Biochemist: The target is methyltransferase type 11 from the Cyanobacteriota/Melainabacteria group.

Target sequence: MTLTENNSSEYVGPKLGGFATKLSWYARQKMFDFLMALANPSAATTVLDVGVTSDRREDCNFFEKLYPHKDKITAVGIEDAAFLEKEYPGLKYVCSDGLSLPFPDKSFDLVVSFAVIEHVGSRTQQQAFVRELCRVGKTCCITTPNRWYPVEFHTAVPLIHWFPPSWFRALLKLLGKHFFAKEENLNLLSEKEVLKMLPADAEVYTRYFRLLGLISNLLFYFVI

Starting minibinder: DDILIWRYRDKKTGELVEITFDTEDDKAVLAARKVRNGEIDVDDDDDDYIDDDGIRIVVRRRR

Folding the sequences together gives this model.
């Protein structure tokens, strides 16, 4: 099980005050608005959201909250997120990991996965995750934090994530951050590393999102 | 400040094309559609363009 761990609530960064929550929500809104402009979906567009969580924080599962056609969403996660079907009538929830999705090839017009790929394991597992999204979707969108942003968002620790991963993980253990010291729980990516995982002939759109003038998050939209 | 980068393989030449749009979200998507539809000709190697709406478009071609 490599898409998300059994306790996906631990993948969310430290709880911050109401001001930081508003900034996170604003960033999610900007990502959503850009995706809608780029994808321009219709009421008939089928969507798969890979990596939904049981966490009910306002910035979690933001796609389900913002997308108007709830009955066209299939949501996948390893946690029990069946509450999404009650909250958003018509939405279908499926419990599955993202490395072996229980759907036929090209069965979704749009596959989205927000801040999941950094939690799926090794580079080999991350590439397998991308291949599985490309298998089930005609068009895919993923987002992930930029490894080169000076503060690591899950741990709130600056700079040490720029070291080689073994050093980074050792330092996280010394700081008591044992969950994120495991590759299967946090394996950060740069733009170049993500691009290497995409199909060689894919048409790719990349959008940078900035925080305090520096690239904090990356969005990749690719057509297969 | 928010840059959109569009990468594709040119079917005629086999080149990897990278087009950068230096503008706001909606305008960048519209500019990319204009390029896709042929409304803006980007045949020149590694040139800067300004479209009618003032959007900066930078084209790079590789191999």
């Amino acid at each position: 099980m490599t898409l998300t761990e059994n306790n996906s609530s631990e993948y969310v960064g430290p709880k911050l005050g109401g001001f930081a929550t508003k900034l996170s929500w604003y960033a999610r809104q900007k990502m959503f608005d850009f995706l809608m402009a780029l994808a321009n979906p219709s009421a008939a567009t089928t969507v798969l959201d890979v990596g939904v969580t049981s966490d009910r924080r306002e910035d979690c599962n933001f796609f389900e909250k913002l997308y108007p056609h709830k009955d066209k969403i299939t949501a996948v996660g390893i946690e029990d997120a069946a509450f999404l079907e009650k909250e958003y009538p018509g939405l279908k929830y499926v419990c599955s990991d993202g490395l072996s999705l229980p759907f036929p090839d090209k069965s979704f017009d749009l596959v989205v996965s927000f801040a999941v790929i950094e939690h799926v394991g090794s580079r080999t597992q991350q590439q397998a995750f991308v291949r599985e999204l490309c298998r089930v979707g005609k068009t895919c969108c993923i987002t992930t934090p930029n490894r080169w942003y000076p503060v690591e968002f899950h741990t709130a620790v600056p700079l040490i994530h720029w070291f080689p991963p073994s050093w980074f993980r050792a330092l996280l253990k010394l700081l008591g951050k044992h969950f994120f010291a495991k590759e299967e729980n946090l394996n950060l990516l740069s733009e170049k590393e993500v691009l290497k995982m995409l199909p060689a002939d894919a048409e790719v759109y990349t959008r940078y999102f900035r925080l305090l003038g520096l690239i904090s998050n990356l969005l990749f939209y690719f057509v297969i | 400040d928010d840059i959109l980068i569009w990468r594709y393989r040119d079917k005629k030449t086999g080149e990897l094309v990278e087009i950068t749009f230096d503008t706001e979200d909606d305008k960048a998507v519209l500019a990319a559609r204009k390029v896709r539809n042929g409304e803006i000709d980007v045949d020149d190697d590694d040139d800067d363009y300004i479209d009618d709406d003032g959007i900066r478009i930078v084209v790079r071609r590789r191999r």

All structures and binding effects here are computed, not measured.

What does D2N, in the binder's first strand, do?

Structural biologist: It ranks about the same, so the starting design remains the current lead. Asparagine still lies against target R207 but cannot form the aspartate's salt bridge, and binder I3 picks up contact with target Y208. The negative charge here seems dispensable.

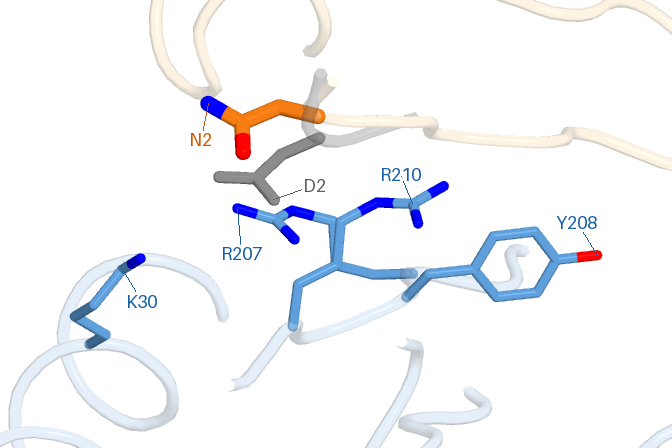
D2N, with the old side chain gray, the new one orange, and target K30, R207, Y208 and R210 blue. In every panel, a dashed line is a polar contact in that particular model; the text goes by what most predictions agree on, which may be fewer bonds.

Biochemist: What about I5L, further along that strand?

Structural biologist: It is expected to hurt. Leucine keeps the backbone hydrogen bond to target T206 and the packing against Y208, and also leans on T206. Binder D2 gains a salt bridge to target K30, but binder R7 loses its salt bridge to target E191 and a hydrogen bond to T206. Moving the side chain's branch point may disturb that neighboring arginine.

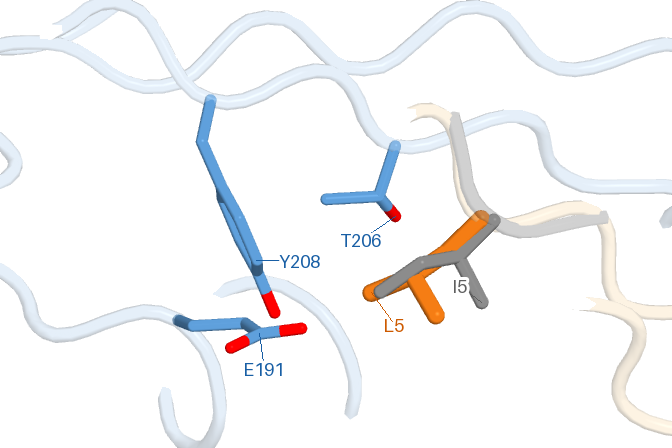
I5L beside target E191, T206 and Y208.

Biochemist: And L4V/R9A/D26W, spanning the first strand and the helix?

Structural biologist: That design ranks worse. Valine reaches target F34 but not Y205, whereas leucine spans both. Alanine gives up the salt bridge to target D201, and the tryptophan finds no lasting partner. Binder R33 also loses its hydrogen bond to the backbone of target A37. New contacts from binder D2 to target K30 and binder A32 to target Y205 apparently don't compensate.

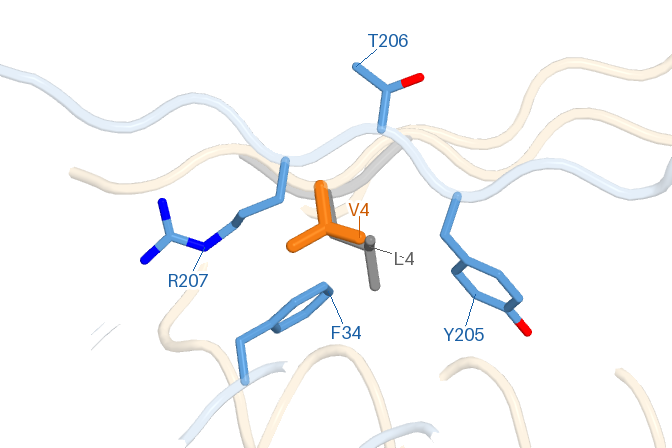
L4V with target F34, Y205, T206 and R207.

Biochemist: How does L4G/R7E/R36M fare?

Structural biologist: It is a far poorer predicted binder, with no reliable placement on the target. Glycine removes the side chain that meets target F34 and Y205, glutamate puts a negative charge where arginine pairs with target E191, and methionine cannot form the helix's salt bridge to target E203. Any of these could contribute.

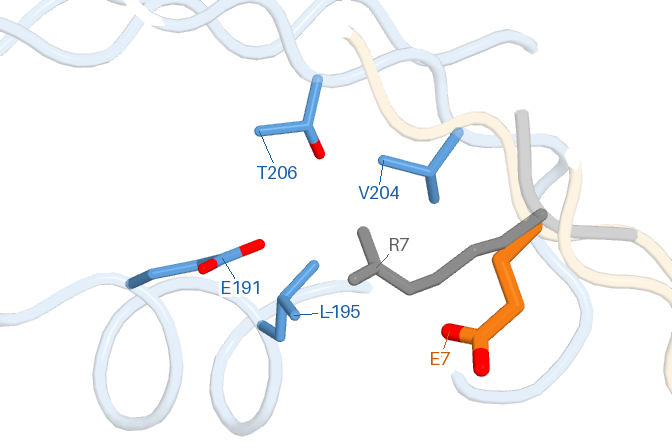
R7E overlaid on the earlier design's pose, with target E191, L195, V204 and T206.

Biochemist: What happens with W6L, in the first strand?

Structural biologist: It is predicted to strengthen binding, and becomes the current lead. Leucine packs against target E203 and Y205 as tryptophan does, without the hydrogen bond to E203. Binder R36 trades its hydrogen bond to target Y205 for packing against E203, and binder I3 gains contact with target Y208. The smaller side chain may let its neighbors settle more comfortably.

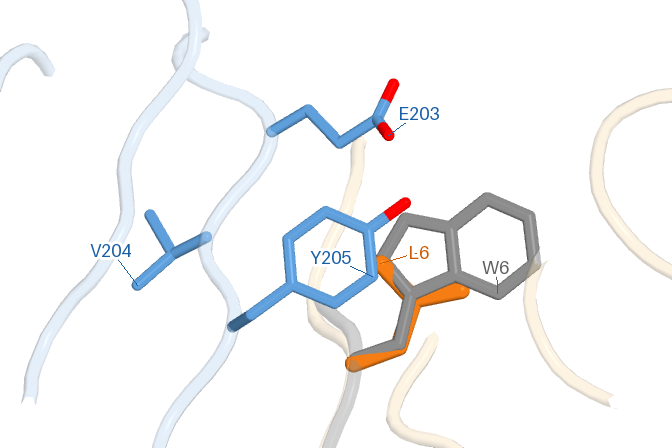
W6L next to target E203, V204 and Y205.

Biochemist: What does D2N do on this background?

Structural biologist: The ranking is essentially unchanged, and the mutation isn't kept. A hydrogen bond replaces the salt bridge to target R207 while the packing persists, apparently an even trade.

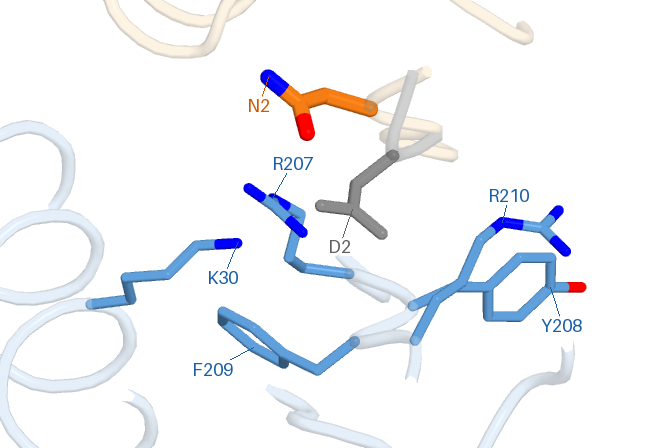
D2N near target K30, R207, Y208, F209 and R210.

Biochemist: And the combination D2N/V29I/I55V?

Structural biologist: The calculation favors it, so all three carry forward. On the binder's helix, V29 touches target A37 and L38, and the larger isoleucine also reaches F34. Binder N2 again hydrogen-bonds to target R207, while position 55, in the fourth strand, makes no consistent contact. Fuller coverage of the hydrophobic patch is a plausible explanation, although V29I isn't tested alone.

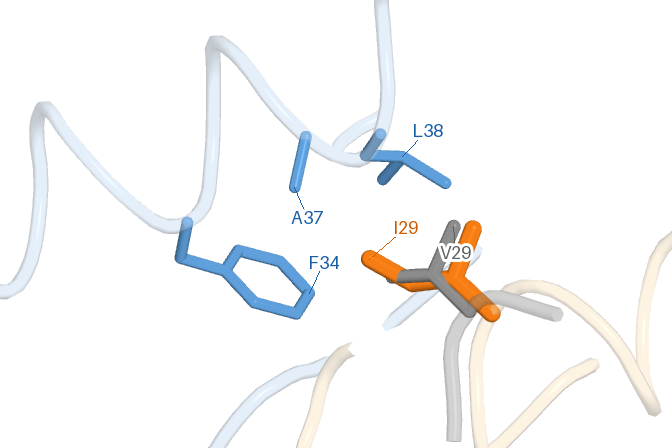
V29I with target F34, A37 and L38.

Biochemist: What about D48E, in the third strand?

Structural biologist: It is predicted to be neutral, and the current lead stands. Neither acidic side chain engages the target in a sustained way.

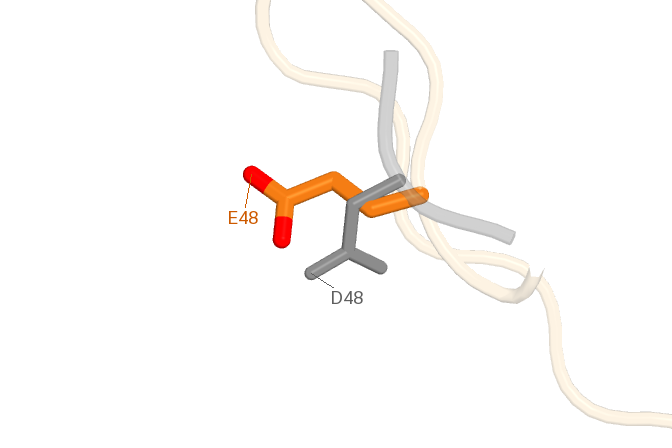
D48E, with no target residue near enough to show.

Biochemist: How does D1Q/I3V/D22E compare?

Structural biologist: It ranks better and becomes the current lead, though the contacts don't explain why. Valine preserves isoleucine's packing and backbone hydrogen bond with target Y208. The binder's first residue loses only a glancing contact with target R210, and position 22, in the second strand, has no stable partner on the target either way.

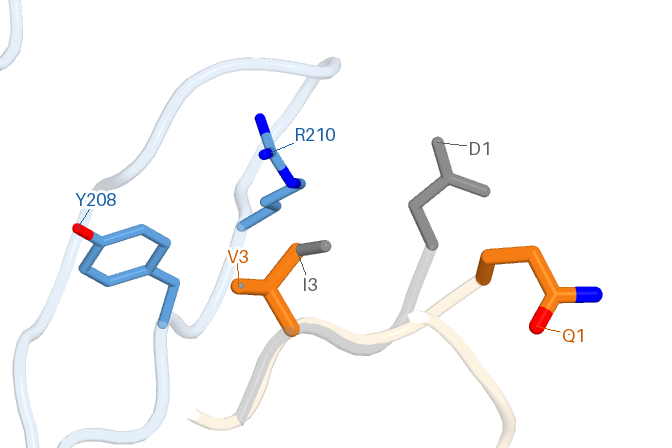
I3V and D1Q alongside target Y208 and R210.

Biochemist: What comes of N2W/I5V/R36I?

Structural biologist: Together they are predicted to weaken binding. Tryptophan only grazes target R207, where asparagine packs against it, and isoleucine touches target E203 without the arginine's salt bridge. Valine retains the contacts of binder position 5. Elsewhere, binder V3 loses its backbone hydrogen bond to target Y208 and binder L6 leaves target E203, so the strand may sit less well.

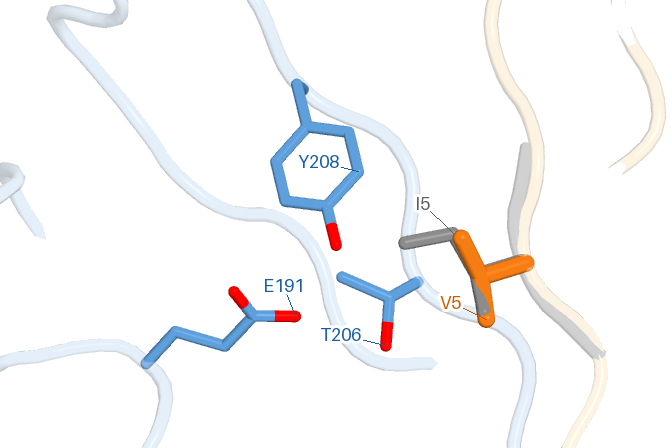
I5V among target E191, T206 and Y208.

Biochemist: And L6E/R7L/R36E?

Structural biologist: The calculation strongly disfavors it and gives no trustworthy bound arrangement. The arginines that pair with target E191 and E203 are gone, as is the leucine against Y205. Both new glutamates occupy positions that face target E203 in the current lead, so charge repulsion is a likely factor.

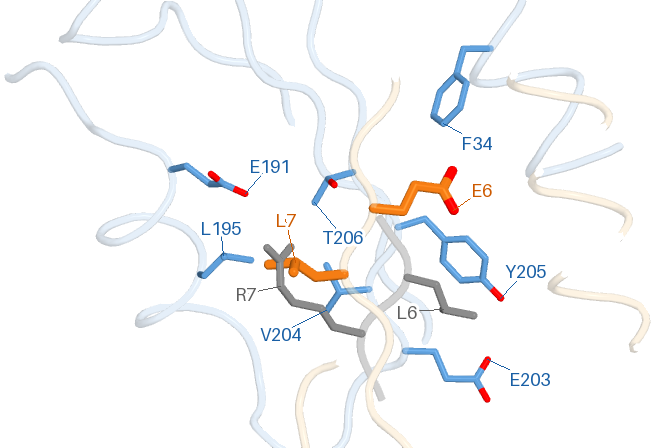
R7L and L6E with target residues including E191, L195, E203 and Y205.

Biochemist: What about V3L/R7K/R9K, all in the first strand?

Structural biologist: This is a poorer predicted binder. Binder K7 keeps the backbone hydrogen bond to target V204 but loses arginine's contacts with E191, L195 and T206. Binder K9 doesn't maintain the salt bridge to target D201, and binder L3 only brushes the target, losing the backbone bond to Y208. Positive charge alone may be insufficient, since arginine reaches further and offers more hydrogen bonds, but V3L could share the blame.

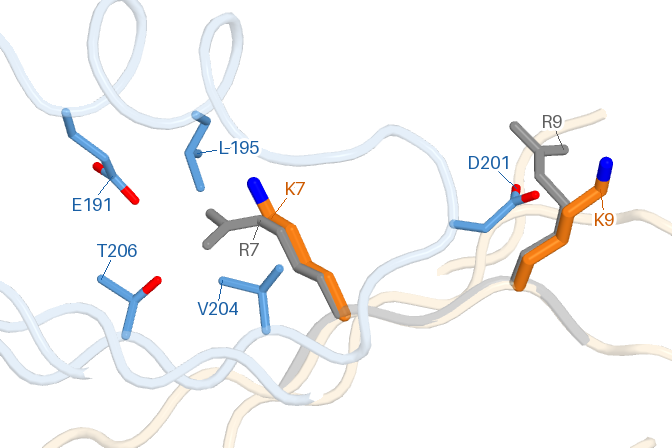
R7K and R9K with target E191, L195, D201, V204 and T206.

Biochemist: How does L4I/R7Y/R36V do?

Structural biologist: It ranks far worse. Isoleucine keeps target F34 but meets R207 instead of Y205. Tyrosine holds on to target L195 and V204, yet offers E191 a hydrogen bond in place of a salt bridge and loses T206. Valine touches target E203 with no charge to complement it, and binder L6 loses its packing there. These effects can't be separated.

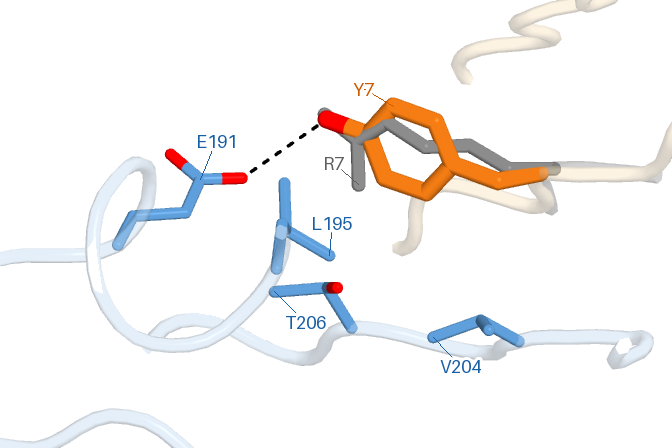
R7Y beside target E191, L195, V204 and T206.

Biochemist: What does A32R, in the helix, do?

Structural biologist: It is expected to hurt a great deal. Alanine scarcely reaches target Y205, while arginine packs against it and forms a hydrogen bond. However, binder D25 loses contact with target F34, and binder R33 loses its hydrogen bonds to the backbone of target A37 and L38. The long side chain may gain its own contacts by displacing the helix.

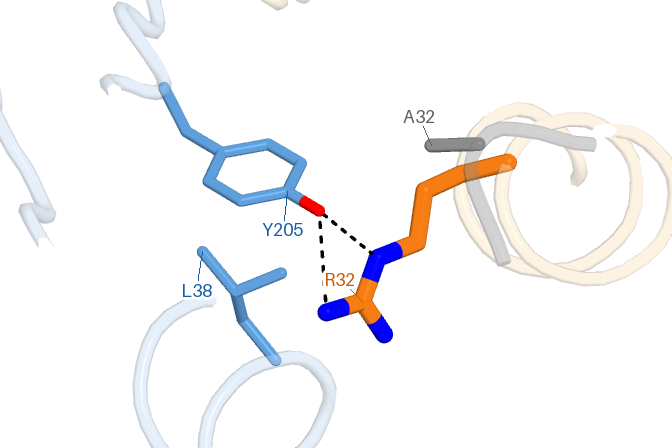
A32R near target L38 and Y205.

Biochemist: And D41N, in a loop?

Structural biologist: The prediction hardly moves, so it isn't adopted. Neither residue makes a persistent contact with the target.

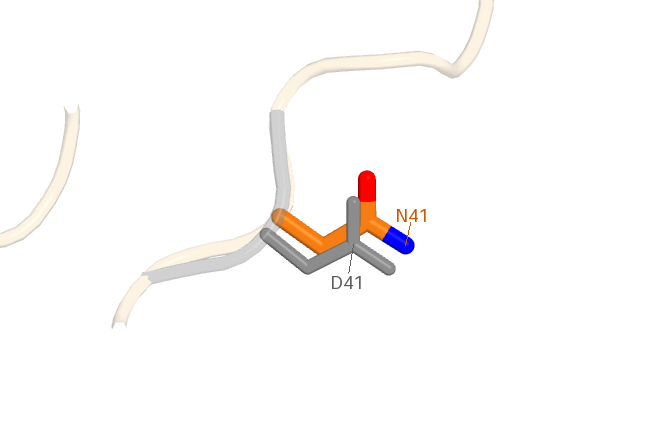
D41N, with no target residue within drawing distance.

Biochemist: What is the result for L6F/A32V/R36H?

Structural biologist: It is disfavored by the calculation. Phenylalanine keeps leucine's partners and valine reaches target L38, but histidine loses target E203 and only skims Y205. Binder D25 and I29 both come away from target F34, and D25 loses its salt bridge to target R207. A new hydrogen bond from binder Q1's backbone to target R210 seems insufficient to offset the helix's losses.

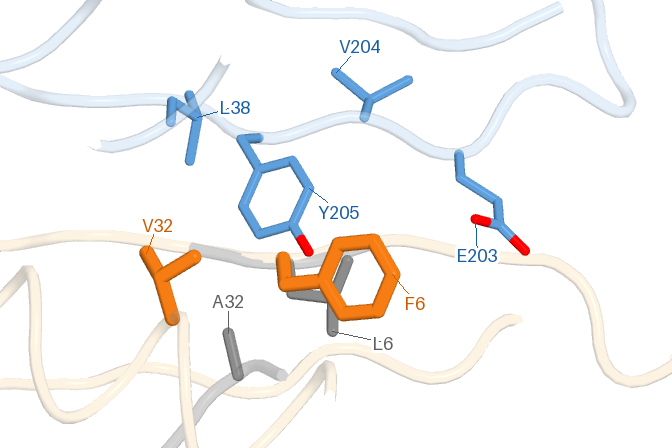
L6F and A32V with target L38, E203, V204 and Y205.

Biochemist: How about V3I/L6Y/R7K?

Structural biologist: That combination ranks worse. Isoleucine still touches target Y208, but without the backbone hydrogen bond. Tyrosine stays against target Y205 and exchanges packing with E203 for a hydrogen bond. Lysine again retains only the backbone bond to target V204. Both designs containing R7K lose the same arginine contacts, which is suggestive, though neither isolates it.

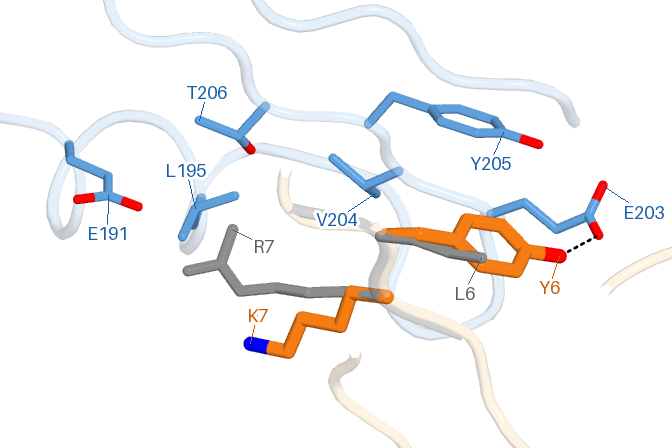
R7K and L6Y with target residues including E191, E203, Y205 and T206.

Biochemist: What does L4Q do in the first strand?

Structural biologist: It is predicted to weaken binding greatly. Glutamine contacts target F34 and R207, giving up Y205. On the helix, binder D25 loses target F34 and R207, and binder I29 loses target L38. A polar amide probably suits this aromatic patch poorly. Valine and isoleucine also miss Y205 in their designs, so leucine's shape seems to matter as well.

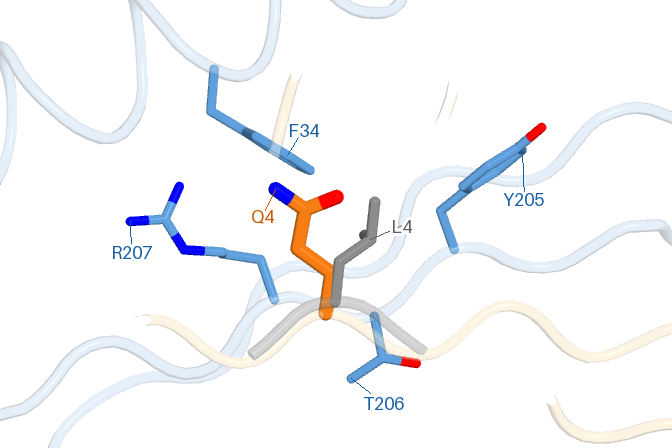
L4Q among target F34, Y205, T206 and R207.

Biochemist: Which design ranks best overall?

Structural biologist: The one carrying D1Q/D2N/I3V/W6L/D22E/V29I/I55V. It is a far better predicted binder than the start, and its interface is modelled with confidence.

Final sequence: QNVLILRYRDKKTGELVEITFETEDDKAILAARKVRNGEIDVDDDDDDYIDDDGVRIVVRRRR

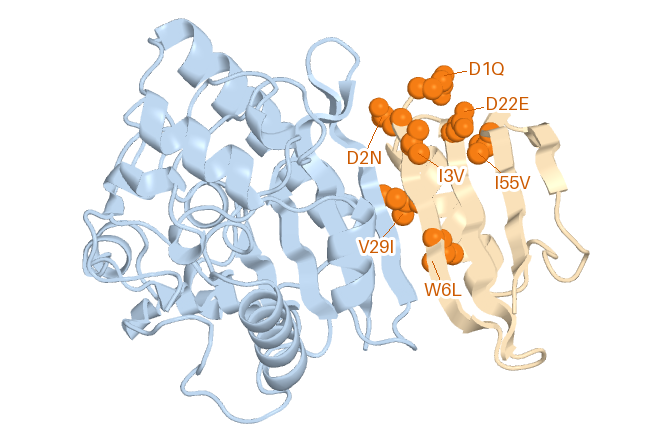
The final complex, with the target pale blue, the binder pale orange and side chains that differ from the start as orange spheres.

Biochemist: So what does this target want from a binder?

Structural biologist: The predictions favor a strand that pairs with the target's own, through backbone hydrogen bonds from binder positions 3, 5 and 7 to target Y208, T206 and V204. Along it, they favor leucine at 4 to span target F34 and Y205, isoleucine over leucine at 5, and leucine over tryptophan at 6. Arginines at binder 7, 9 and 36 complement target E191, D201 and E203, although the evidence for them comes from combined mutations.

On the binder's helix, the favored pattern is a hydrophobic residue at 29 covering target F34, A37 and L38, and a small one at 32. Binder D25 pairs with target R207, and binder R33 bonds to the target's backbone.

The predictions argue against a polar residue at binder position 4, bulk at 32, replacing those three arginines, and placing acids opposite the target's acidic residues. They tend to favor designs that keep the strand and helix seated together over those that add one contact at the expense of its neighbors.